User: What is the target?

Reply: It is 8-oxo-dGTP diphosphatase from Candidatus Komeilibacteria, or possibly one domain of it. The site combines strand residues with neighboring loops.

User: Here are the starting sequences.

Target: MIEHETAQIGQKALILRNGKCLVLEGAAQPGTWDLPGGRINQGENPETALHRELQEELGIKKCTVGETFFYDLWYRPNKTTICLVASFVDIDREDFLMSHEHLQYAWITKEELKNYEFFTPIMSTMIQRAFEYHESKNNGN

Minibinder: SAIDAEKVKQEGDLVIITTENGNKPLYRLSDFKKLLGNLRLRRRKEDGTIKNYKLVYDKDKIVLVEE

Here is the predicted structure of the unmutated complex.
């Protein structure tokens, strides 16, 4: 009998400005990086959930959630599978008010991406593809 | 993460940290206190030695205590 996949939804914000992507260092695992975002609470609208996470993590009051760009399944040993869903997000400020969940933020270039370890390589892949997409659009393609 | 102790500033109930990348994350003091165990503060002395510091909050001020 074939059983269907189940997963929790983890939303991630691809925030690209001036050729750089915003990433956050996790406080619980120093040296390991993440994208802004998080899981959707039960019954919560996805866009509302992403706004809530950005306000909690970065103090962002205004943002525009754009198109969903990338998703993949993060299979974790002995843990619930997470469907990571990444959307482009435009923000209005860069003077972030951080939560205790993160040690710092960084604006990284595509070339610097290889210097960062993420909680899953899926995040590195989605960031790489986001850079390639933006480079194509910015070069008039 | 190791941060130069001179790069930590308090302005009212906000704490500003200047990272190695030049970014300036802000924290509320209450959130910053939760992070103290994960932050390493250091200061390079004029003779080139590096001293590590523990950051503590005393009477509305951030106080550096040498470890």
């Amino acid at each position: 009998m074939i059983e269907h996949e189940t997963a929790q939804i983890g939303q991630k914000a691809l925030i690209l400005r001036n050729g750089k992507c915003l990433v956050l260092e996790g406080a619980a695992q120093p040296g390991t990086w993440d994208l802004p975002g998080g899981r959707i609470n039960q019954g919560e609208n996805p866009e509302t959930a992403l706004h809530r996470e950005l306000q909690e993590e970065l103090g962002i009051k205004k943002c525009t959630v754009g198109e969903t760009f990338f998703y993949d399944l993060w299979y974790r040993p002995n843990k619930t599978t997470i469907c990571l869903v990444a959307s482009f997000v435009d923000i209005d400020r860069e003077d972030f008010l951080m939560s205790h969940e993160h040690l710092q933020y960084a604006w990284i270039t595509k070339e610097e991406l290889k210097n960062y370890e993420f909680f899953t390589p899926i995040m590195s892949t989605m960031i790489q593809r986001a850079f390639e997409y933006h480079e194509s659009k910015n070069n008039g393609n | 993460s190791a941060i130069d102790a001179e790069k930590v500033k308090q302005e009212g109930d906000l704490v500003i940290i200047t990272t190695e990348n030049g970014n300036k994350p802000l924290y509320r003091l209450s959130d910053f206190k939760k992070l103290l165990g994960n932050l390493r503060l250091r200061r390079r002395k004029e003779d080139g030695t590096i001293k590590n510091y523990k950051l503590v909050y005393d009477k509305d001020k951030i106080v550096l205590v040498e470890e």

How do they meet?

Reply: The binder's third strand runs along the target's Phe96 to Tyr105 segment, while its first helix rests against target His100. All structures and outcomes here are computed predictions that no measurement has verified.

User: What happens if binder Tyr27 goes to Ala?

Reply: The mutant ranks lower. In the third strand, tyrosine lies against target Met98 and Ser99 and hydrogen-bonds to the backbone of His102 and Leu103. Alanine has neither ring nor hydroxyl, and no reliable pose emerges.

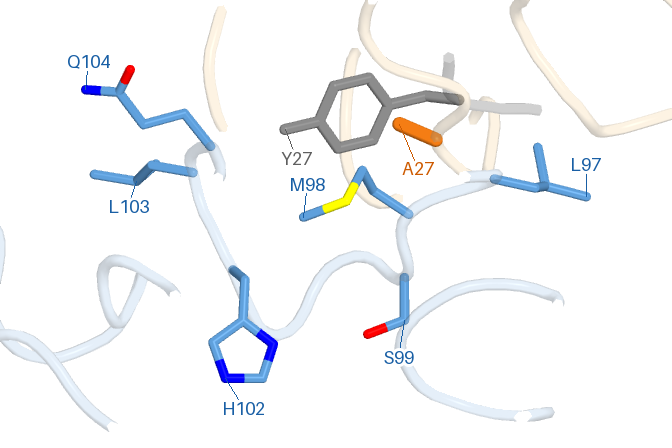
Tyr27 to Ala, overlaid on the earlier pose near target Met98 and His102, with the old side chain gray, the new orange and target residues blue. Dashes in these pictures mark polar contacts in a single prediction; the text follows the consensus of the predictions, so the two can differ.

User: And Leu14 to Ala, in the binder's second strand?

Reply: That is a predicted loss, with an uncertain binding mode. Leucine only grazes target Leu97, so contacts explain little; it may support the binder's own fold.

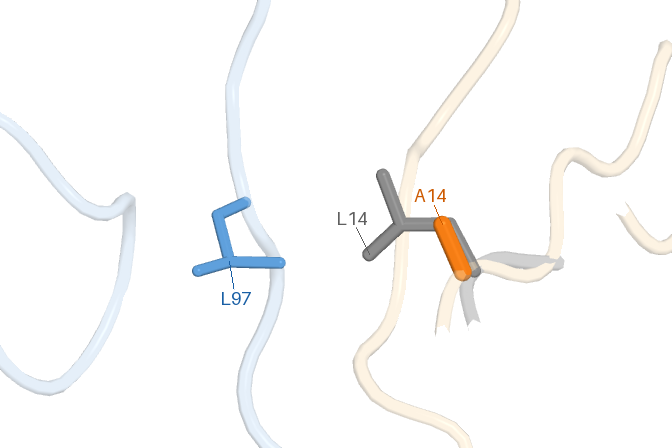
Leu14 to Ala beside target Leu97.

User: What about Asn38 to Gln, in the first helix?

Reply: It ranks about level, so the starting design remains the running best. A hydrogen bond to the backbone of target Ala27 gives way to packing against Ala27 and Leu103, while binder Tyr27 loses touch with target Ser99. The changes may offset each other.

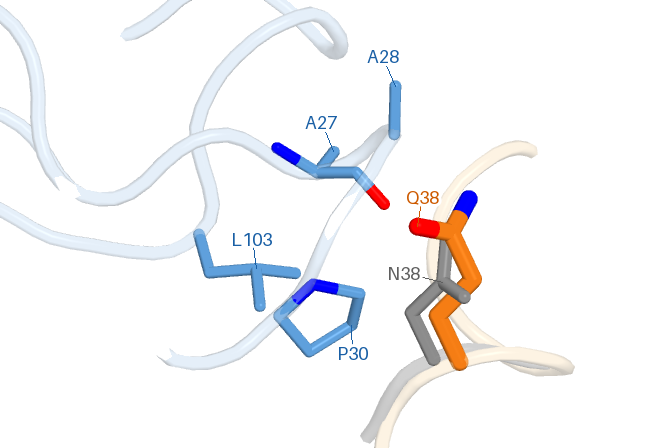
Asn38 to Gln near target Ala27 and Leu103.

User: How do Thr19 to Ser and Tyr27 to Val fare together?

Reply: They are predicted to destabilize the complex, and the pose becomes unreliable. Serine lacks a methyl of the second-strand threonine that meets target Gln104, and valine cannot make tyrosine's side-chain hydrogen bonds. Either could matter.

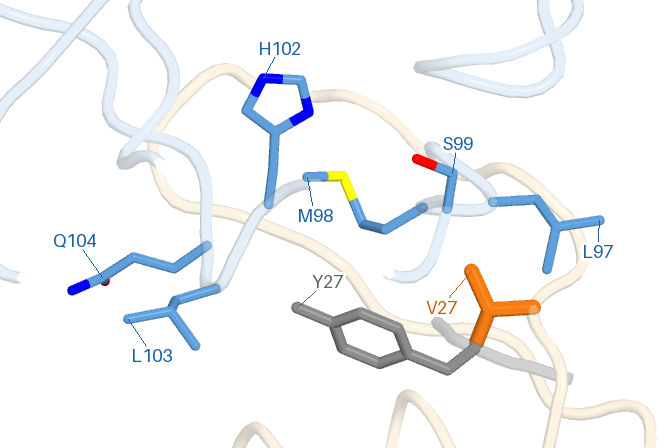
Tyr27 to Val, overlaid on the earlier pose near target Met98 and Ser99.

User: What does Tyr27 to Thr do?

Reply: It ranks lower, without a dependable pose. Threonine has a hydroxyl, but is probably too short to reach the target backbone at His102 and Leu103.

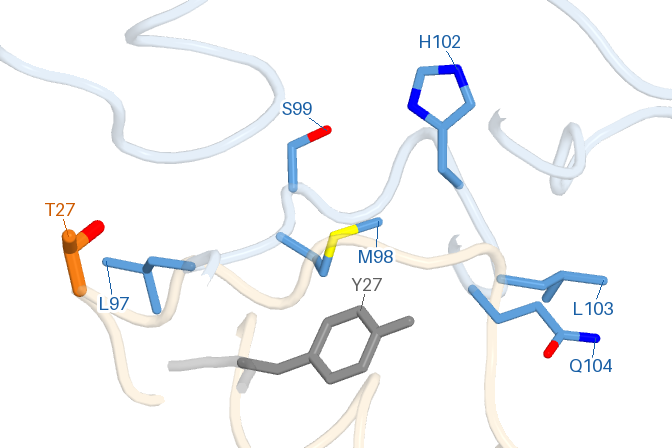
Tyr27 to Thr, overlaid on the earlier pose near target His102 and Leu103.

User: And Tyr27 to Ile with Asn38 to Trp?

Reply: The pair is expected to reduce affinity, and the binder's placement is unclear. Isoleucine offers no polar group, and bulky tryptophan replaces the amide bonded to target Ala27. Their effects cannot be separated.

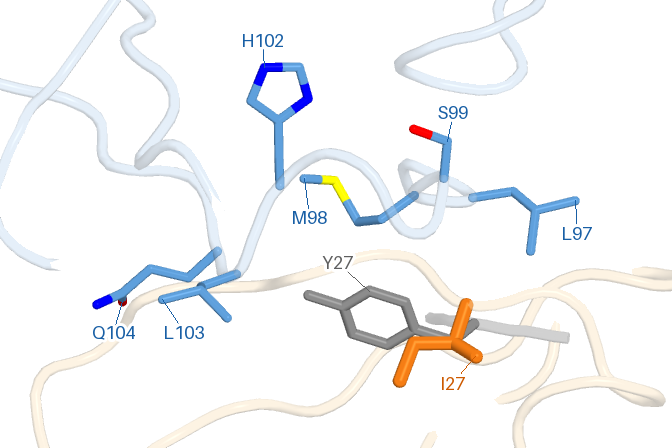
Tyr27 to Ile, overlaid on the earlier pose near target Met98 and Leu103.

User: What about Asn23 to Leu with Tyr27 to His?

Reply: This is a predicted loss with no trustworthy pose. In the third strand, leucine cannot reproduce asparagine's hydrogen bond to the backbone of target Tyr105. Histidine keeps a ring, but has less reach than tyrosine.

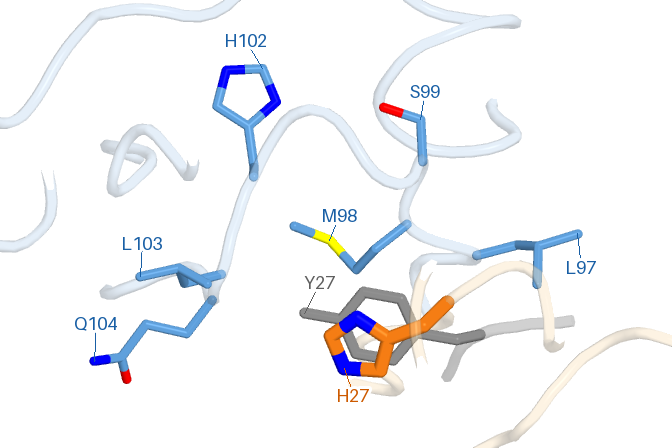
Tyr27 to His, overlaid on the earlier pose near target His102 and Leu103.

User: How about Thr18 to Ile with Leu35 to Ile?

Reply: This mutant ranks higher and becomes the running best. In the helix, Leu35 packs against target His100, whereas Ile35 also reaches Leu103, suggesting a better nonpolar fit. Position 18 has no lasting target contact either way, but isoleucine may favor its strand, so the credit is uncertain.

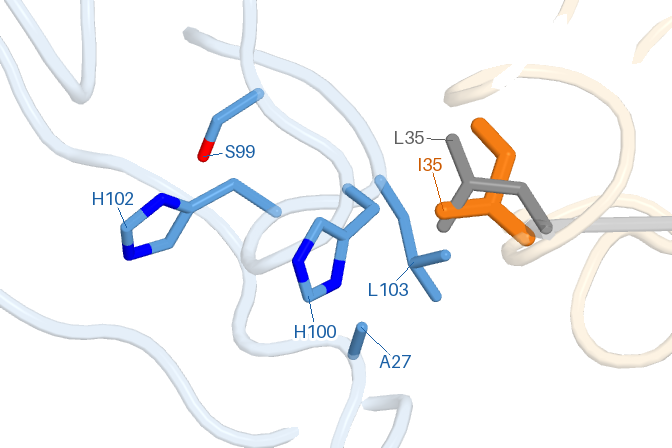
Leu35 to Ile near target His100 and Leu103.

User: And Leu26 to Trp with Asp31 to Leu?

Reply: The predicted loss is large, and no clear pose remains. Leu26 pairs its backbone with target Phe96 and Met98 and leans on Leu97, where tryptophan may be too bulky. In the helix, leucine removes a carboxylate beside target Ser99 and His100.

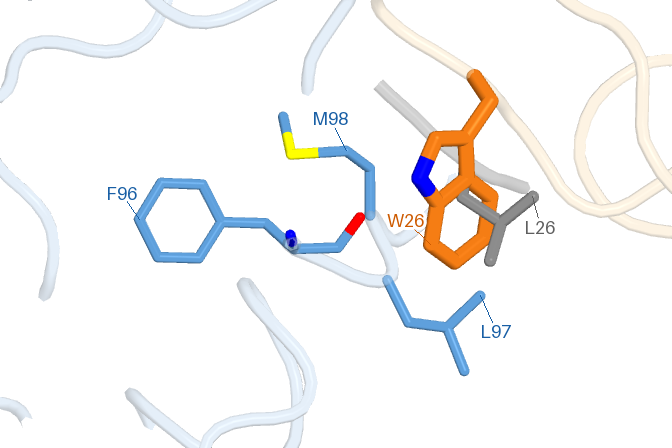
Leu26 to Trp, overlaid on the earlier pose near target Phe96, Leu97 and Met98.

User: What comes of Tyr27 to Glu with Asp31 to Lys?

Reply: It ranks far lower, with the pose unresolved. Glutamate puts a charge where a ring lay against target Met98, and lysine reverses the charge beside His100. Both are plausible causes.

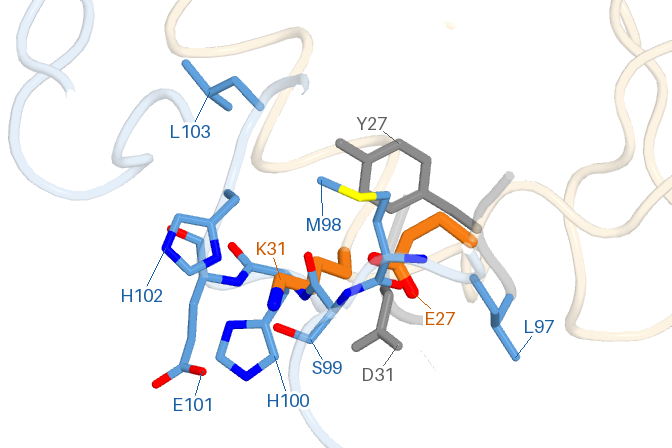
Tyr27 to Glu and Asp31 to Lys, overlaid on the earlier pose near target Met98 and His100.

User: What about Leu14 to Asp?

Reply: It is predicted to destabilize the complex greatly, leaving no reliable pose. The faint contact with target Leu97 hardly explains that. Together with the alanine mutant, it suggests that the binder needs a sizable hydrophobic residue here.

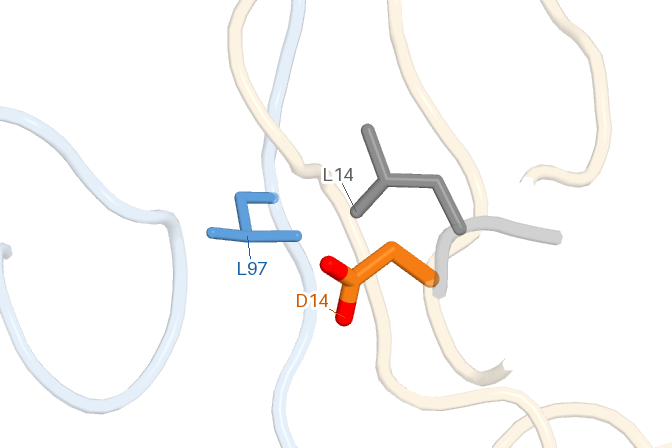
Leu14 to Asp, overlaid on the earlier pose beside target Leu97.

User: And Leu26 to Lys?

Reply: It is expected to enhance affinity, and joins the running best. Lysine keeps the backbone bonds to target Phe96 and Met98, and its hydrocarbon stem still rests on Leu97. Its positive tip adds a salt bridge with Asp95, the likely source of the gain.

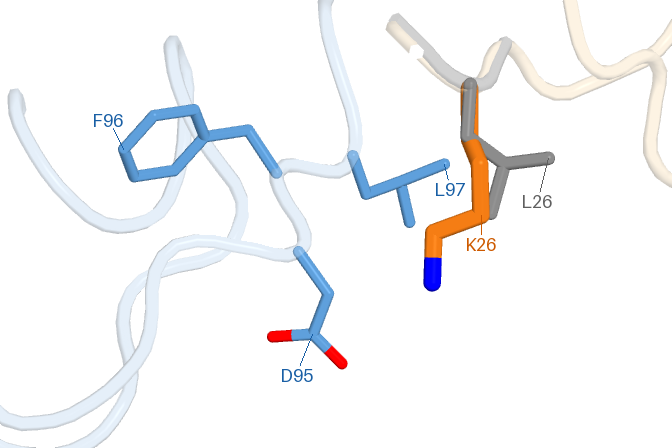
Leu26 to Lys near target Asp95, Phe96 and Leu97.

User: How do Ile3 to Trp and Pro25 to Ala do?

Reply: They rank lower. In the binder's opening loop, Ile3 packs against target Leu103, but tryptophan finds no stable contact. In the third strand, alanine merely brushes target Met98 and Tyr105, where proline sat snugly. Lost packing seems to outweigh a hydrogen bond gained between binder Asp31 and target His100.

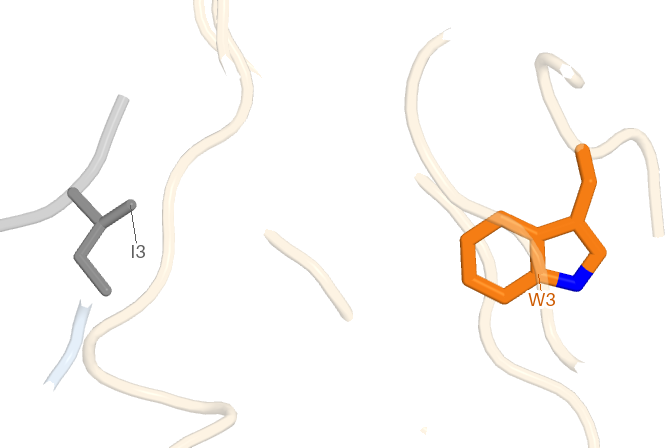
Ile3 to Trp, with the earlier binder overlaid on the new pose and no target residue close enough to draw.

User: What about Lys26 to Asn with Tyr27 to Phe?

Reply: A large predicted loss follows, with an undetermined pose. Asparagine cannot form the salt bridge with target Asp95, and phenylalanine lacks the hydroxyl for bonding to His102 and Leu103. The hydroxyl's own worth is not isolated.

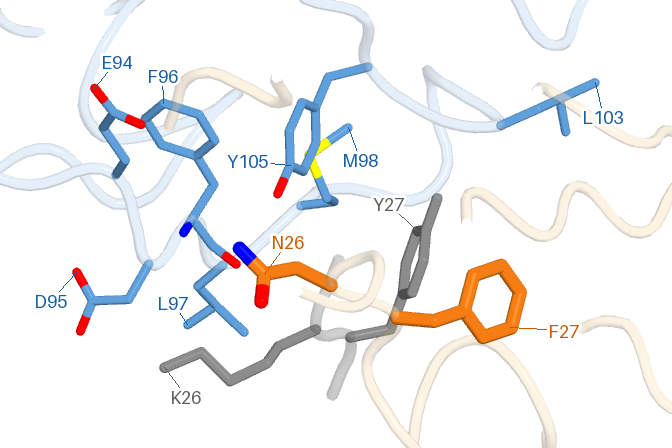
Lys26 to Asn and Tyr27 to Phe, overlaid on the earlier pose near target Asp95 and Leu103.

User: And Thr19 to Asp with Lys24 to Arg?

Reply: The ranking is essentially unchanged, and neither is kept. Aspartate gives up a faint contact with target Gln104. Position 24 bonds to target Tyr105 through its backbone, which arginine preserves, though binder Asn23 loses its bond to that residue.

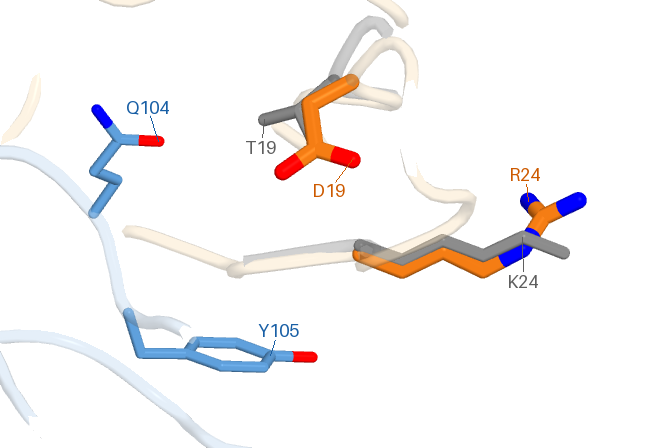
Thr19 to Asp and Lys24 to Arg near target Gln104 and Tyr105.

User: What happens with Ala2 to Pro and Pro25 to Asn?

Reply: The mutant ranks far higher and is the new running best. Asn25 trades proline's contact with target Met98 for Gln104, stays against Tyr105 and adds a hydrogen bond to its backbone. Pro2 lightly touches target Gln104, which alanine did not, and may stiffen the opening loop: binder Ser1 gains hydrogen bonds to target Glu25 and Gln104. Binder Lys26 loses its backbone bond to target Phe96. Either mutation could drive the gain.

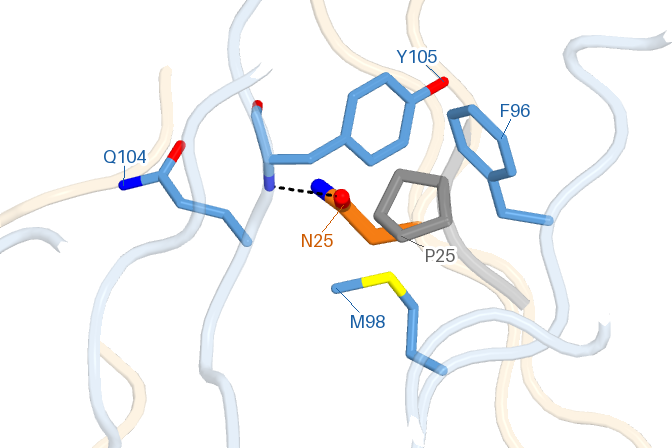
Pro25 to Asn near target Met98, Gln104 and Tyr105.

User: And Lys26 to Leu?

Reply: That is expected to reduce affinity sharply. Leucine keeps the contacts with target Leu97 and Met98 and restores the Phe96 bond, but the Asp95 salt bridge disappears, as does one bond from binder Ser1 to target Glu25. This supports a role for the charge.

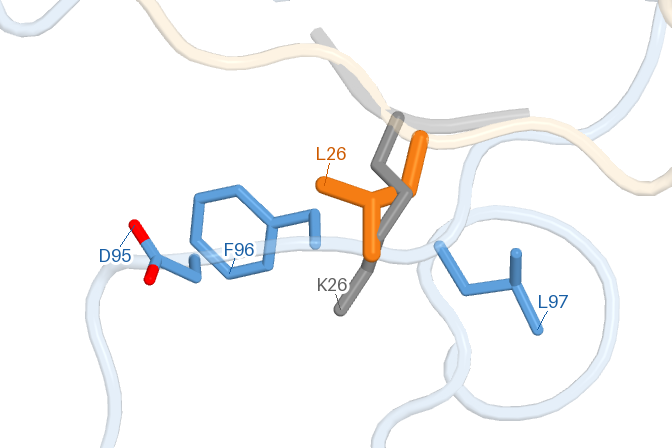
Lys26 to Leu near target Asp95 and Leu97.

User: What about Asp31 to Ser with Asp60 to Gly?

Reply: It ranks much lower. Serine still touches target His100, but loses aspartate's hydrogen bond to it and the packing against Ser99. Loop position 60 has no persistent target contact either way. Binder Ser1 also loses its bonds, which new contacts from binder Ile3 and Thr19 apparently cannot offset.

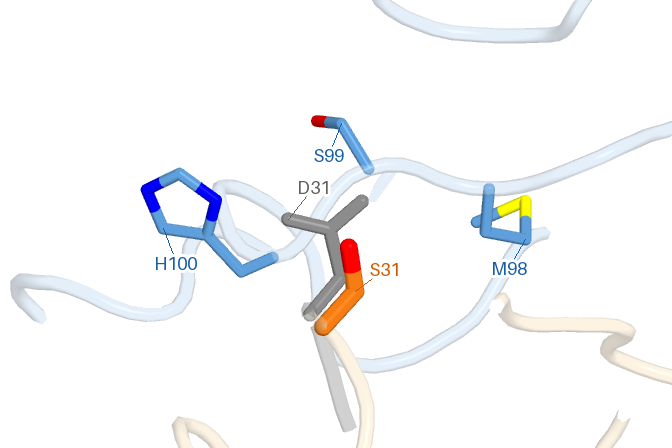
Asp31 to Ser near target Ser99 and His100.

User: And Asp31 to Ser with Leu39 to Met?

Reply: This brings a large predicted loss. Methionine packs against target Leu103 as the loop's leucine did, while serine again forfeits the His100 bond and Ser99 contact. Binder Ser1 loses a bond to target Glu25, and binder Lys26 leaves target Leu97. The shared serine is the likeliest cause, though it never appears alone.

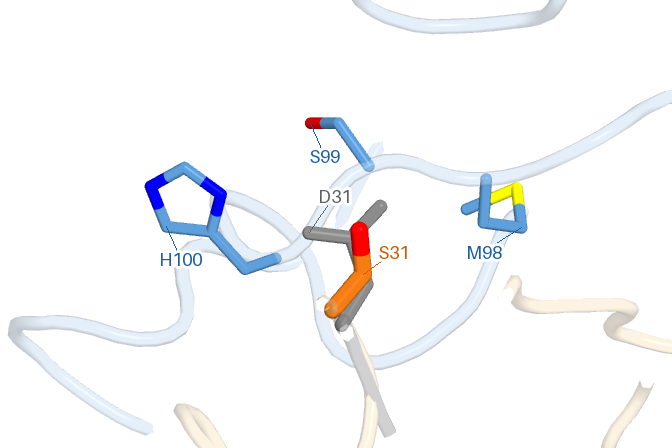
Asp31 to Ser beside target Met98, Ser99 and His100.

User: Which design is best overall?

Reply: It carries Ala2 to Pro, Thr18 to Ile, Pro25 to Asn, Leu26 to Lys and Leu35 to Ile. It ranks far above the start, with a confidently predicted interface.

Its sequence: SPIDAEKVKQEGDLVIIITENGNKNKYRLSDFKKILGNLRLRRRKEDGTIKNYKLVYDKDKIVLVEE

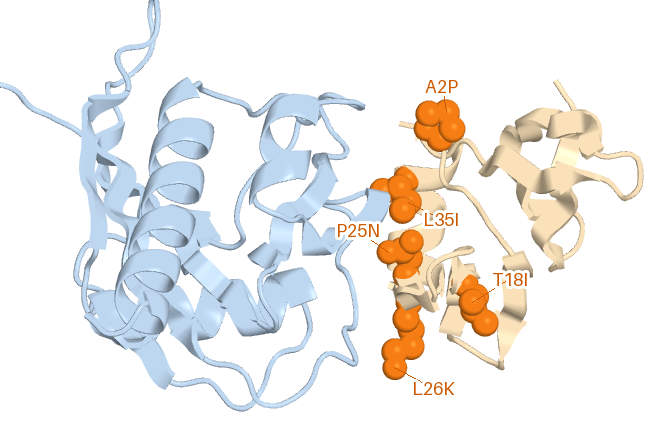
The final complex, with the target pale blue, the binder pale orange and mutated side chains as orange spheres.

User: What does this target want from a binder?

Reply: The predictions favor a strand that hydrogen-bonds to the target's backbone. Binder Asn25 supplies an amide for target Tyr105, Lys26 a long, positive side chain for Asp95, and Tyr27 a ring for Met98 with a hydroxyl for the His102 and Leu103 backbone. In the helix, they favor Asp31 bonding to target His100, and nonpolar Ile35 against His100 and Leu103. Binder Ser1, followed by proline, adds bonds to target Glu25 and Gln104.

They disfavor replacing binder Tyr27, removing the charge at 26, or making Leu14 small or charged. Replacing Asp31 also looks costly, though that evidence comes only from paired mutations.